Client: The target is a YlxR family protein from a Deltaproteobacteria bacterium. The site is mostly loops, with arginines and acidic residues mixed among a few hydrophobic side chains. How does an antibody Fv match a surface that carries both charges?

Target sequence: MSKSLQLRTCLGCGQRAPQPELVRLAAMPDGAIAADWRHRQPGRGGYLHQERSCWERFAARKGPVRSLQRSMSRAERQLLVARLRADSEL

Starting Fv: VH: EVQLQQSGPELVKPGASVKMSCKASGYTFTDYNMHWNKQSHGKSLEWIGYIRPVTGETGYNHKFKGKATLTVDKSSSTAYMDVRTLTSEDSAVYYCGRRDDFSLEYWGQGTTLTVSS VL: DVLMTQTPLSLPVSLGDQASISCRSSQTGDPEIIRDYFEWYLQKPGQSPKLLIYKVSNRASGVPDRFSGSGSGTDFTLKISRVEAEDLGVYYCFQSFGNPLTFGGGTKLEIK

Predicted starting complex, target first:
């Protein structure tokens, strides 16, 4: 019996997508908001398409990220996106 | 250049509280989380917790919950740690450290706390 | 709590020797998470700790290439290919994949 894919809302474009198409953001034990590529961190996650346009939209905002139950400054978002770009270039 | 300048040594009596500071310069204070560590004389480091300066959100080592309180003043780019109900077990050097991706890249010089009757 | 056990506690060497320091985690966890959140620090006498290695094997800026980190699962190793006087001090492993974040007990690298 197959399981249906979970849909999550992209923090960049606001569209729903199957979870495997998205990168999960989570709070790490050190307090950072970072990519959780293996979905290992407990708690609520944020999700982004693995696309520059979605990353840029997310980085242009500030304030609450309701799916993470945390606020992120524009600078925090920009640093996170810079890290995602560096990782994808590998 | 990134610098973390900690407040000077403290000599205090048991039962008192102390508030020490960590002033950041050379970067945007709200971009990085600040961590605190304790090192008793001749012993290993113990992680106390972190604070996110952008929001004031904290996470603590359960051993230090209720003992240590982390705060920030964004206008002065300064992190603070308040240690209450002091005992001789609180005598240590306390370090602040800026958390970069995957590391504590920058450390303060340490604040020595001596709790003596 | 994740316990980080370092061996040896004291490592006497002659200058120019190879040195090897072990760190063992009490929890196995996801290997890729552990690799991202495992670090080595050096504390020289009278100084604050300094980052040597992050993500198991990545040298921090300015760290000489005689330092190398390796490991997987629960077992991690720091090697120094040719010990110099400036390498003396106490080495700490550090995990940041679990709360509380924890340091190892330390390994003192010292001259015979």
């Amino acid at each position: 019996m197959s399981k249906s894919l979970q849909l999550r809302t992209c923090l960049g474009c606001g569209q729903r997508a199957p979870q495997p198409e998205l990168v999960r953001l989570a709070a790490m034990p050190d307090g950072a908001i970072a990519a959780d590529w293996r979905h290992r961190q407990p708690g609520r996650g944020g999700y982004l398409h693995q696309e520059r346009s979605c990353w840029e939209r997310f980085a242009a905002r500030k304030g609450p990220v309701r799916s993470l139950q945390r606020s992120m400054s524009r600078a925090e978002r920009q640093l996170l996106v810079a890290r995602l770009r560096a990782d994808s270039e590998l | 250049e990134v610098q973390l300048q900690q407040s000077g040594p403290e000599l205090v009596k048991p039962g008192a509280s102390v508030k020490m500071s960590c002033k950041a310069s050379g970067y945007t204070f709200t971009d990085y989380n600040m961590h605190w560590n304790k090192q008793s004389h001749g012993k290993s480091l113990e992680w106390i917790g972190y604070i996110r300066p952008v929001t004031g959100e904290t996470g603590y080592n359960h051993k230090f919950k209720g003992k240590a309180t982390l705060t920030v003043d964004k206008s002065s780019s300064t992190a603070y740690m308040d240690v209450r109900t002091l005992t001789s077990e609180d005598s240590a050097v306390y370090y602040c450290g800026r958390r970069d991706d995957f590391s504590l890249e920058y450390w303060g010089q340490g604040t020595t706390l001596t709790v003596s009757s | 709590d994740v316990l980080m056990t370092q061996t040896p506690l004291s490592l006497p060497v002659s200058l120019g020797d190879q040195a090897s320091i072990s760190c063992r985690s009490s929890q196995t966890g996801d290997p890729e998470i552990i690799r991202d959140y495992f670090e080595w620090y050096l504390q020289k006498p009278g100084q604050s700790p300094k980052l040597l290695i992050y993500k198991v094997s990545n040298r921090a800026s300015g760290v000489p290439d005689r330092f190398s980190g390796s490991g997987s699962g629960t077992d991690f190793t720091l090697k120094i290919s040719r010990v110099e006087a400036e390498d003396l001090g106490v080495y700490y492993c550090f995990q940041s994949f679990g709360n509380p974040l924890t340091f190892g007990g330390g390994t003192k690298l010292e001259i015979k």

Consultant: We can weigh each change against the parent sequence, the best design up to that point. The structures and the effects on binding all come from computation, not experiment. Numbering is sequential along each chain; H: marks the heavy chain, L: the light chain, and unprefixed residues are the target's.

Client: Take H:tyrosine 50 to asparagine, in CDR-H2. The ring lies against Asp30 and Gly31.

Consultant: That brings a large predicted loss, with no reliable binding pose. Glycine leaves the loop's backbone exposed, and asparagine probably cannot cover it as a flat ring does.

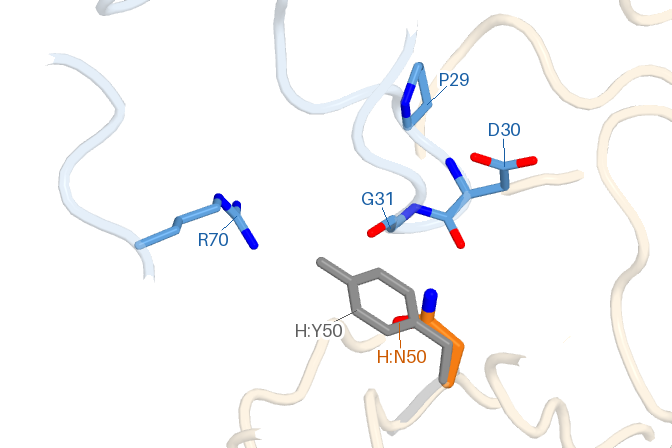
H:tyrosine 50 to asparagine, overlaid on the parent pose near Asp30 and Gly31, with the old side chain gray, the new one orange and target residues blue. These views use one predicted model apiece and draw its polar contacts as dashes; only those that persist from model to model count as bonds in the text.

Client: What about L:phenylalanine 97 to isoleucine? This CDR-L3 residue only grazes Pro29.

Consultant: The predicted effect is neutral. Isoleucine brushes Pro29 and Gln41, apparently too lightly to matter, so the parent sequence stays.

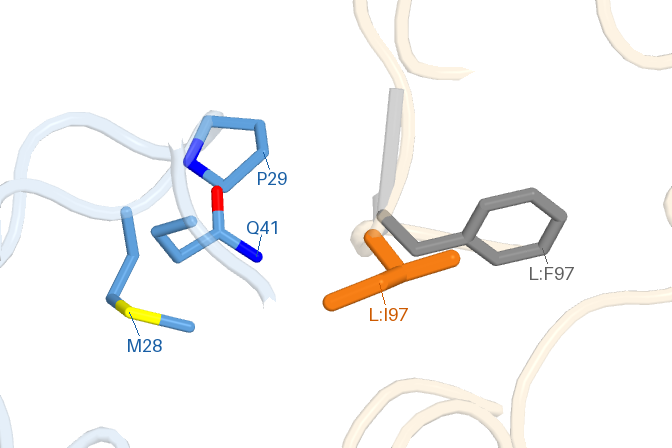
L:phenylalanine 97 to isoleucine, with Met28, Pro29 and Gln41.

Client: H:Arg52 in CDR-H2 forms a salt bridge with Glu76 and a hydrogen bond to the Ser71 backbone, though it sits near the like charge of Arg70. And H:arginine 52 to threonine?

Consultant: The predicted effect is strongly negative, and the variant cannot be placed with confidence. Threonine is short and uncharged, so losing those bonds likely outweighs any relief from repulsion.

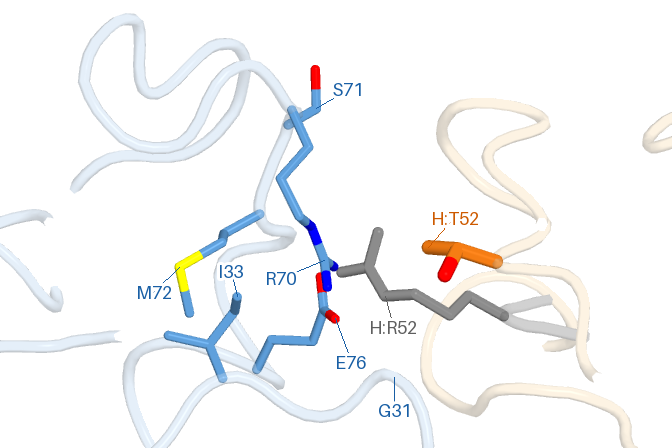
H:arginine 52 to threonine, with Arg70, Ser71 and Glu76.

Client: How does L:tyrosine 37 to arginine fare? In CDR-L1, the tyrosine hardly reaches Met28 and Asp30.

Consultant: It gives a predicted gain and becomes the parent sequence. Arginine rests against Met28 and forms a salt bridge with Asp30, which plausibly outweighs its nearness to Arg83. Elsewhere, H:Arg52 now contacts Arg70, and L:Asp30 contacts Arg38 while approaching the like charge of Asp36.

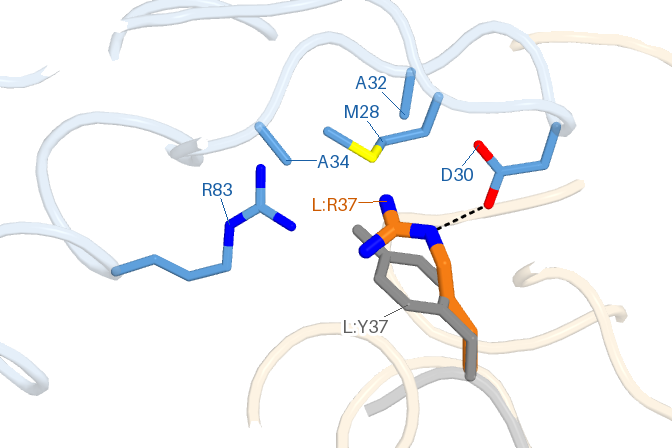
L:tyrosine 37 to arginine, with the earlier binder overlaid on the new pose beside Met28, Asp30 and Arg83.

Client: Suppose we change H:tyrosine 50 to glutamine, where the ring covers Asp30 and Gly31.

Consultant: The predicted loss is large, and no dependable pose emerges. Both amides fare badly despite their different lengths, which suggests that the broad aromatic face matters.

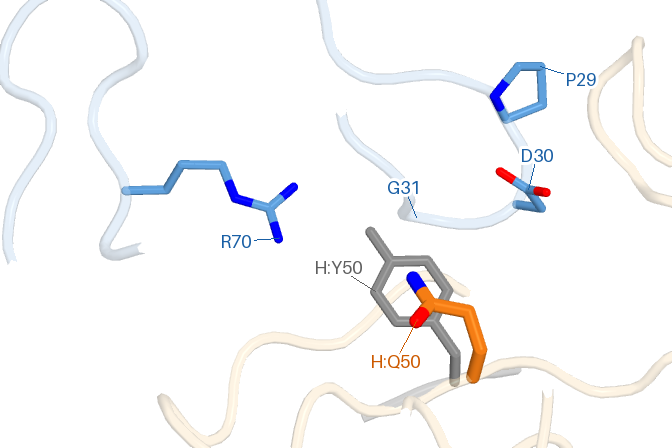
H:tyrosine 50 to glutamine, with Pro29, Asp30 and Gly31.

Client: In CDR-H3, H:Arg99 lies against Asp30 and forms a salt bridge with it. What does H:arginine 99 to lysine do?

Consultant: The predicted effect is positive, and lysine is carried forward. It keeps both interactions, while H:Asn33 loses its hydrogen bond to the Gly31 backbone. The contacts do not explain the gain.

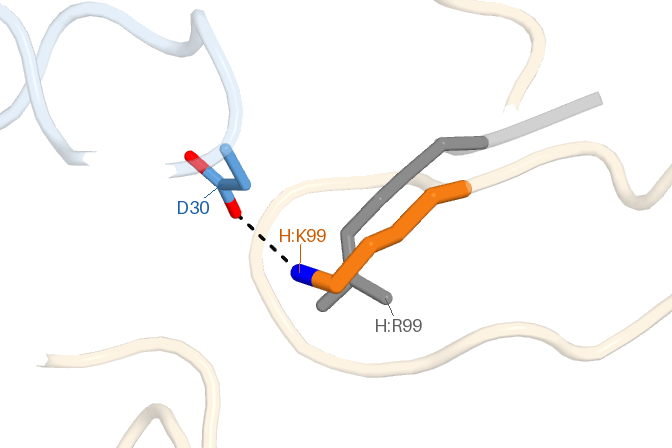
H:arginine 99 to lysine, beside Asp30.

Client: And L:serine 96 to aspartate? This CDR-L3 serine is in faint contact with Pro29 and Asp30.

Consultant: Here there is a predicted loss. The new carboxylate sits close to that of Asp30, and the two probably repel.

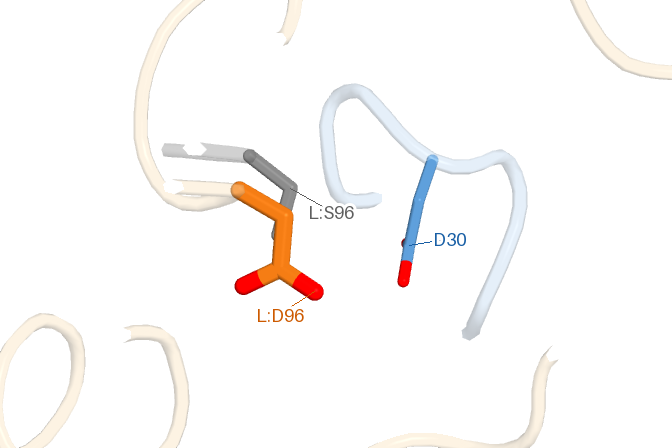
L:serine 96 to aspartate, beside Asp30.

Client: Consider H:threonine 55 to aspartate, in CDR-H2. In the parent sequence, the threonine just skims Ser71.

Consultant: A large predicted gain makes this the new parent sequence. Aspartate settles against Ser71 and hydrogen-bonds to its backbone. Further hydrogen bonds appear, from H:Asp31 to Ser73 and from both H:Asn33 and H:Arg52 to the Gly31 backbone. A carboxylate is a good acceptor for a backbone NH, and securing this loop may help seat its neighbors.

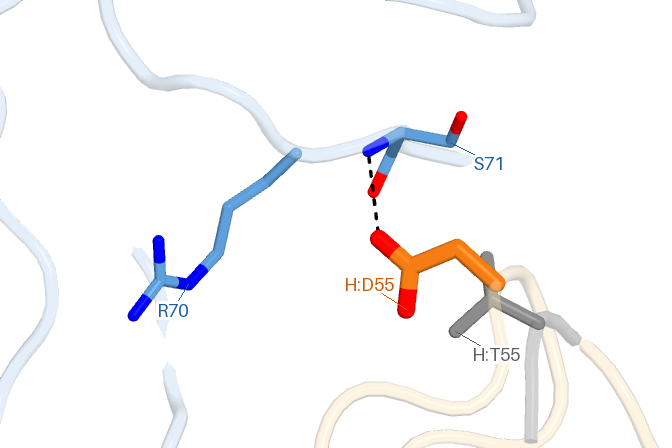
H:threonine 55 to aspartate, with Arg70 and Ser71.

Client: H:Asp31, in CDR-H1, has that bond to Ser73 and also leans on Ala75. What comes of H:aspartate 31 to serine?

Consultant: The predicted effect is negative. Serine makes only glancing contact with either residue, presumably being too short to keep the hydrogen bond.

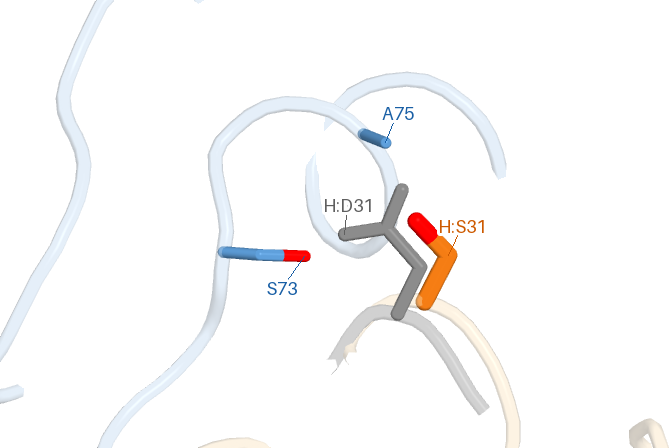
H:aspartate 31 to serine, with Ser73 and Ala75.

Client: What of H:arginine 52 to glutamate? The arginine bonds to the Gly31 and Ser71 backbones and pairs with Glu76, still close to Arg70.

Consultant: This variant shows a large predicted loss and has no trustworthy pose. Glutamate might complement Arg70, but it would face Glu76 and cannot donate hydrogen bonds to backbone carbonyls. Together with threonine, it points to a need for a long, positive donor.

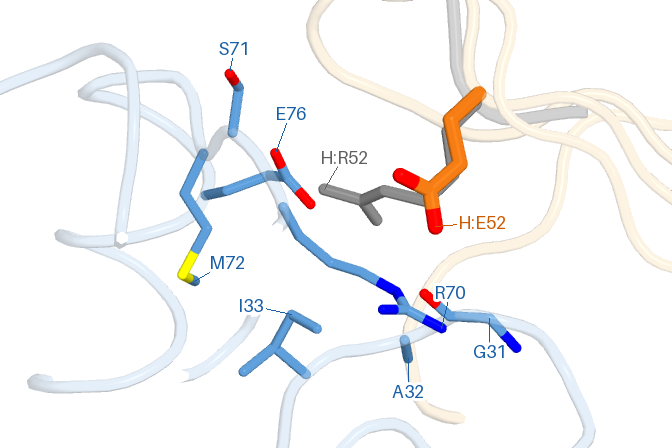
H:arginine 52 to glutamate, overlaid on the parent pose near Gly31, Arg70, Ser71 and Glu76.

Client: How about L:asparagine 99 to serine, where CDR-L3 brushes Pro29?

Consultant: Predicted binding is essentially unchanged, and asparagine stays. Serine is just as distant a neighbor of Pro29, so little seems to be at stake.

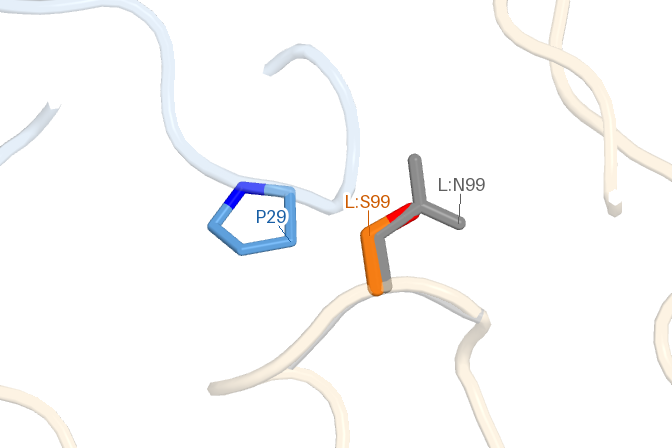
L:asparagine 99 to serine, beside Pro29.

Client: Next door, L:Gly98 also grazes Pro29. What happens with L:glycine 98 to aspartate?

Consultant: There is no clear predicted gain or loss, so glycine remains. Aspartate scarcely meets Pro29, and its charge seems to find no partner.

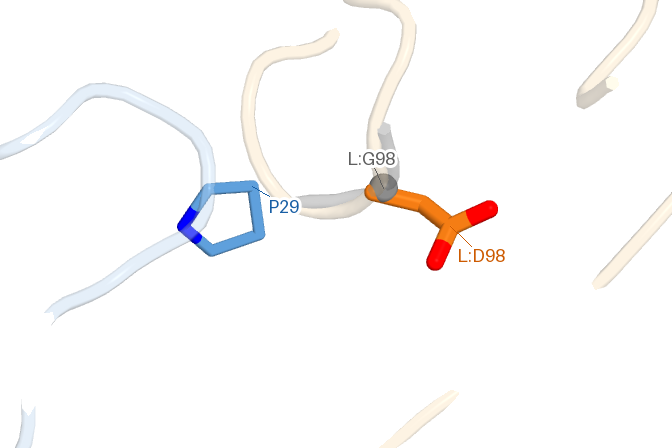
L:glycine 98 to aspartate, beside Pro29.

Client: Take H:valine 54 to threonine, in CDR-H2. The valine sits against Ser71.

Consultant: The result is a predicted loss. Threonine keeps that contact, but H:Arg52 loses its bond to Gly31 while moving against Arg70. H:Asp55 also loses its packing with Ser71, and H:Glu57 its packing with Arg70. Trading a methyl for a hydroxyl may unsettle the surrounding loop.

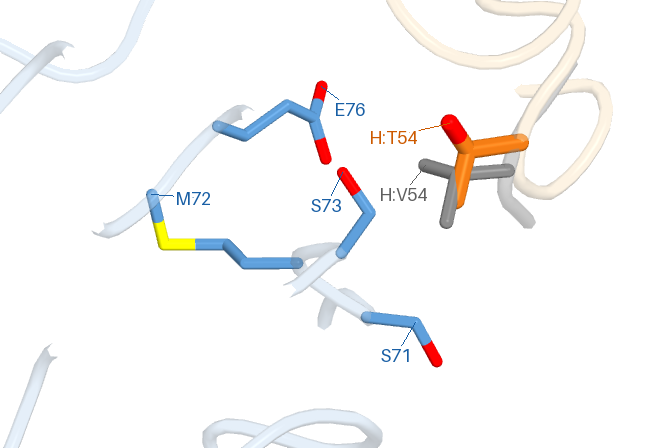
H:valine 54 to threonine, with Ser71, Met72, Ser73 and Glu76.

Client: In the same loop, H:Glu57 lies along Arg70 and forms a salt bridge with it. And H:glutamate 57 to lysine?

Consultant: The predicted effect is sharply negative. Lysine only skims Gln69 and Arg70, probably because attraction has become repulsion. L:Asp30 gains a salt bridge with Arg38, but L:Pro31 loses contact with Arg38, and L:Ser96 with Asp30.

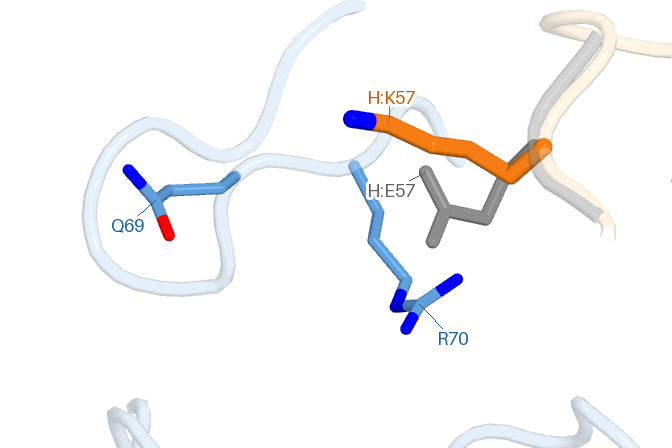
H:glutamate 57 to lysine, with Gln69 and Arg70.

Client: What does H:aspartate 101 to tryptophan bring? This CDR-H3 aspartate rests against Arg83 in a salt bridge.

Consultant: It brings a large predicted loss. The pose shifts, with the tryptophan meeting Trp37 and Trp55 and making a backbone-to-backbone hydrogen bond with Arg85. Both the Arg83 salt bridge and the one between H:Glu57 and Arg70 disappear, and the new aromatic contacts apparently cannot replace them.

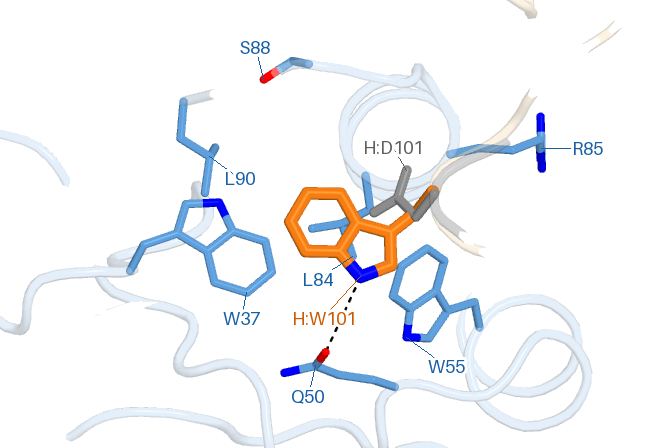
H:aspartate 101 to tryptophan, with the earlier binder overlaid on the new pose near Trp37, Trp55 and Arg85.

Client: And L:glycine 98 to serine, at that light touch on Pro29?

Consultant: The predicted effect is negligible, leaving the parent sequence in place. Like aspartate, serine only brushes Pro29, which suggests a tolerant position at the rim.

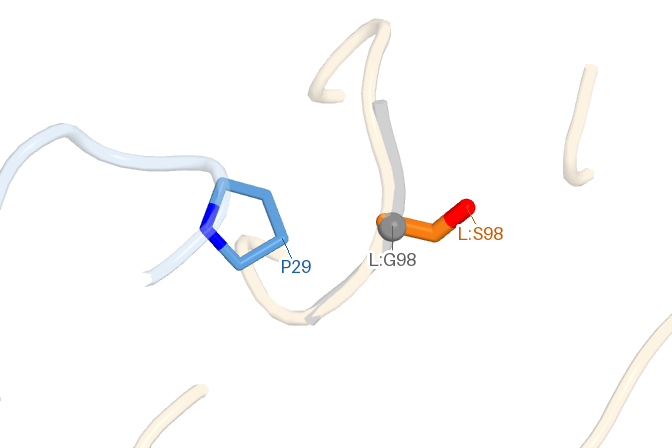
L:glycine 98 to serine, beside Pro29.

Client: H:Asp55 lies against Ser71 and bonds to its backbone. How does H:aspartate 55 to asparagine fare?

Consultant: The predicted loss is large. Asparagine loses the hydrogen bond and hardly contacts Ser71, and H:Val54 slips from Ser71 too. The shapes are nearly identical and neutral threonine also falls short, so the charge likely matters, as a stronger acceptor and perhaps as a complement to nearby Arg70.

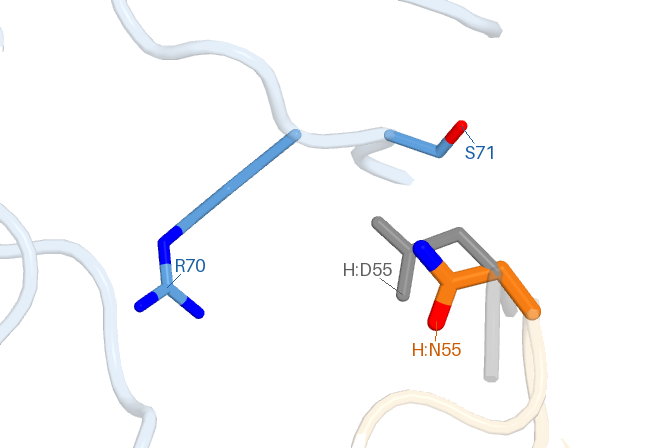
H:aspartate 55 to asparagine, with Arg70 and Ser71.

Client: Which design comes out best overall?

Consultant: The one combining L:tyrosine 37 to arginine, H:arginine 99 to lysine and H:threonine 55 to aspartate. It shows a large predicted gain over the start, and its interface is modelled with confidence.

Final Fv: VH: EVQLQQSGPELVKPGASVKMSCKASGYTFTDYNMHWNKQSHGKSLEWIGYIRPVDGETGYNHKFKGKATLTVDKSSSTAYMDVRTLTSEDSAVYYCGRKDDFSLEYWGQGTTLTVSS VL: DVLMTQTPLSLPVSLGDQASISCRSSQTGDPEIIRDRFEWYLQKPGQSPKLLIYKVSNRASGVPDRFSGSGSGTDFTLKISRVEAEDLGVYYCFQSFGNPLTFGGGTKLEIK

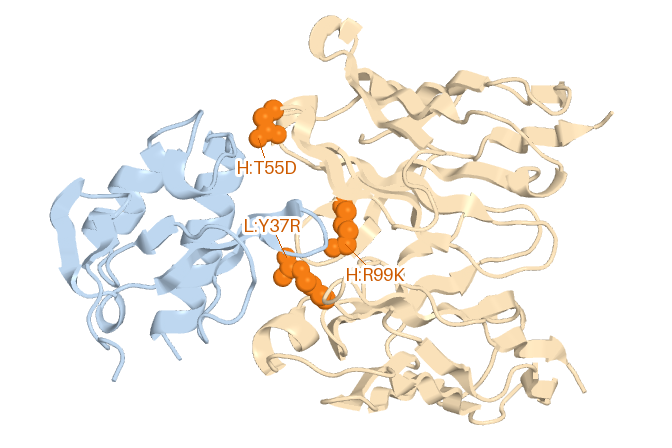
The whole final complex, with the target pale blue, the binder pale orange and the side chains that differ from the start as orange spheres.

Client: So what does this target want from a binder?

Consultant: The predictions favor charges matched residue by residue. Around Asp30, they favor the positive side chains of L:Arg37 and H:Lys99, with the ring of H:Tyr50 covering Asp30 and Gly31. Along the stretch from Arg70 to Glu76, they favor a long positive donor at H:Arg52, a small hydrophobic side chain at H:Val54, and carboxylates at H:Asp31, H:Asp55 and H:Glu57. Arg83 is best served by the acid H:Asp101. L:Asp30 and L:Glu32 pair with Arg40 and Arg38, although no variant tests them.

The predictions disfavor an acid beside Asp30, a positive charge at H:57 facing Arg70, an amide replacing the ring at H:50, and a bulky aromatic at H:101. Even close look-alikes carry a predicted cost at H:54 and H:55. Positions L:97 to L:99, by Pro29, tolerate the changes tried but offer no predicted gain.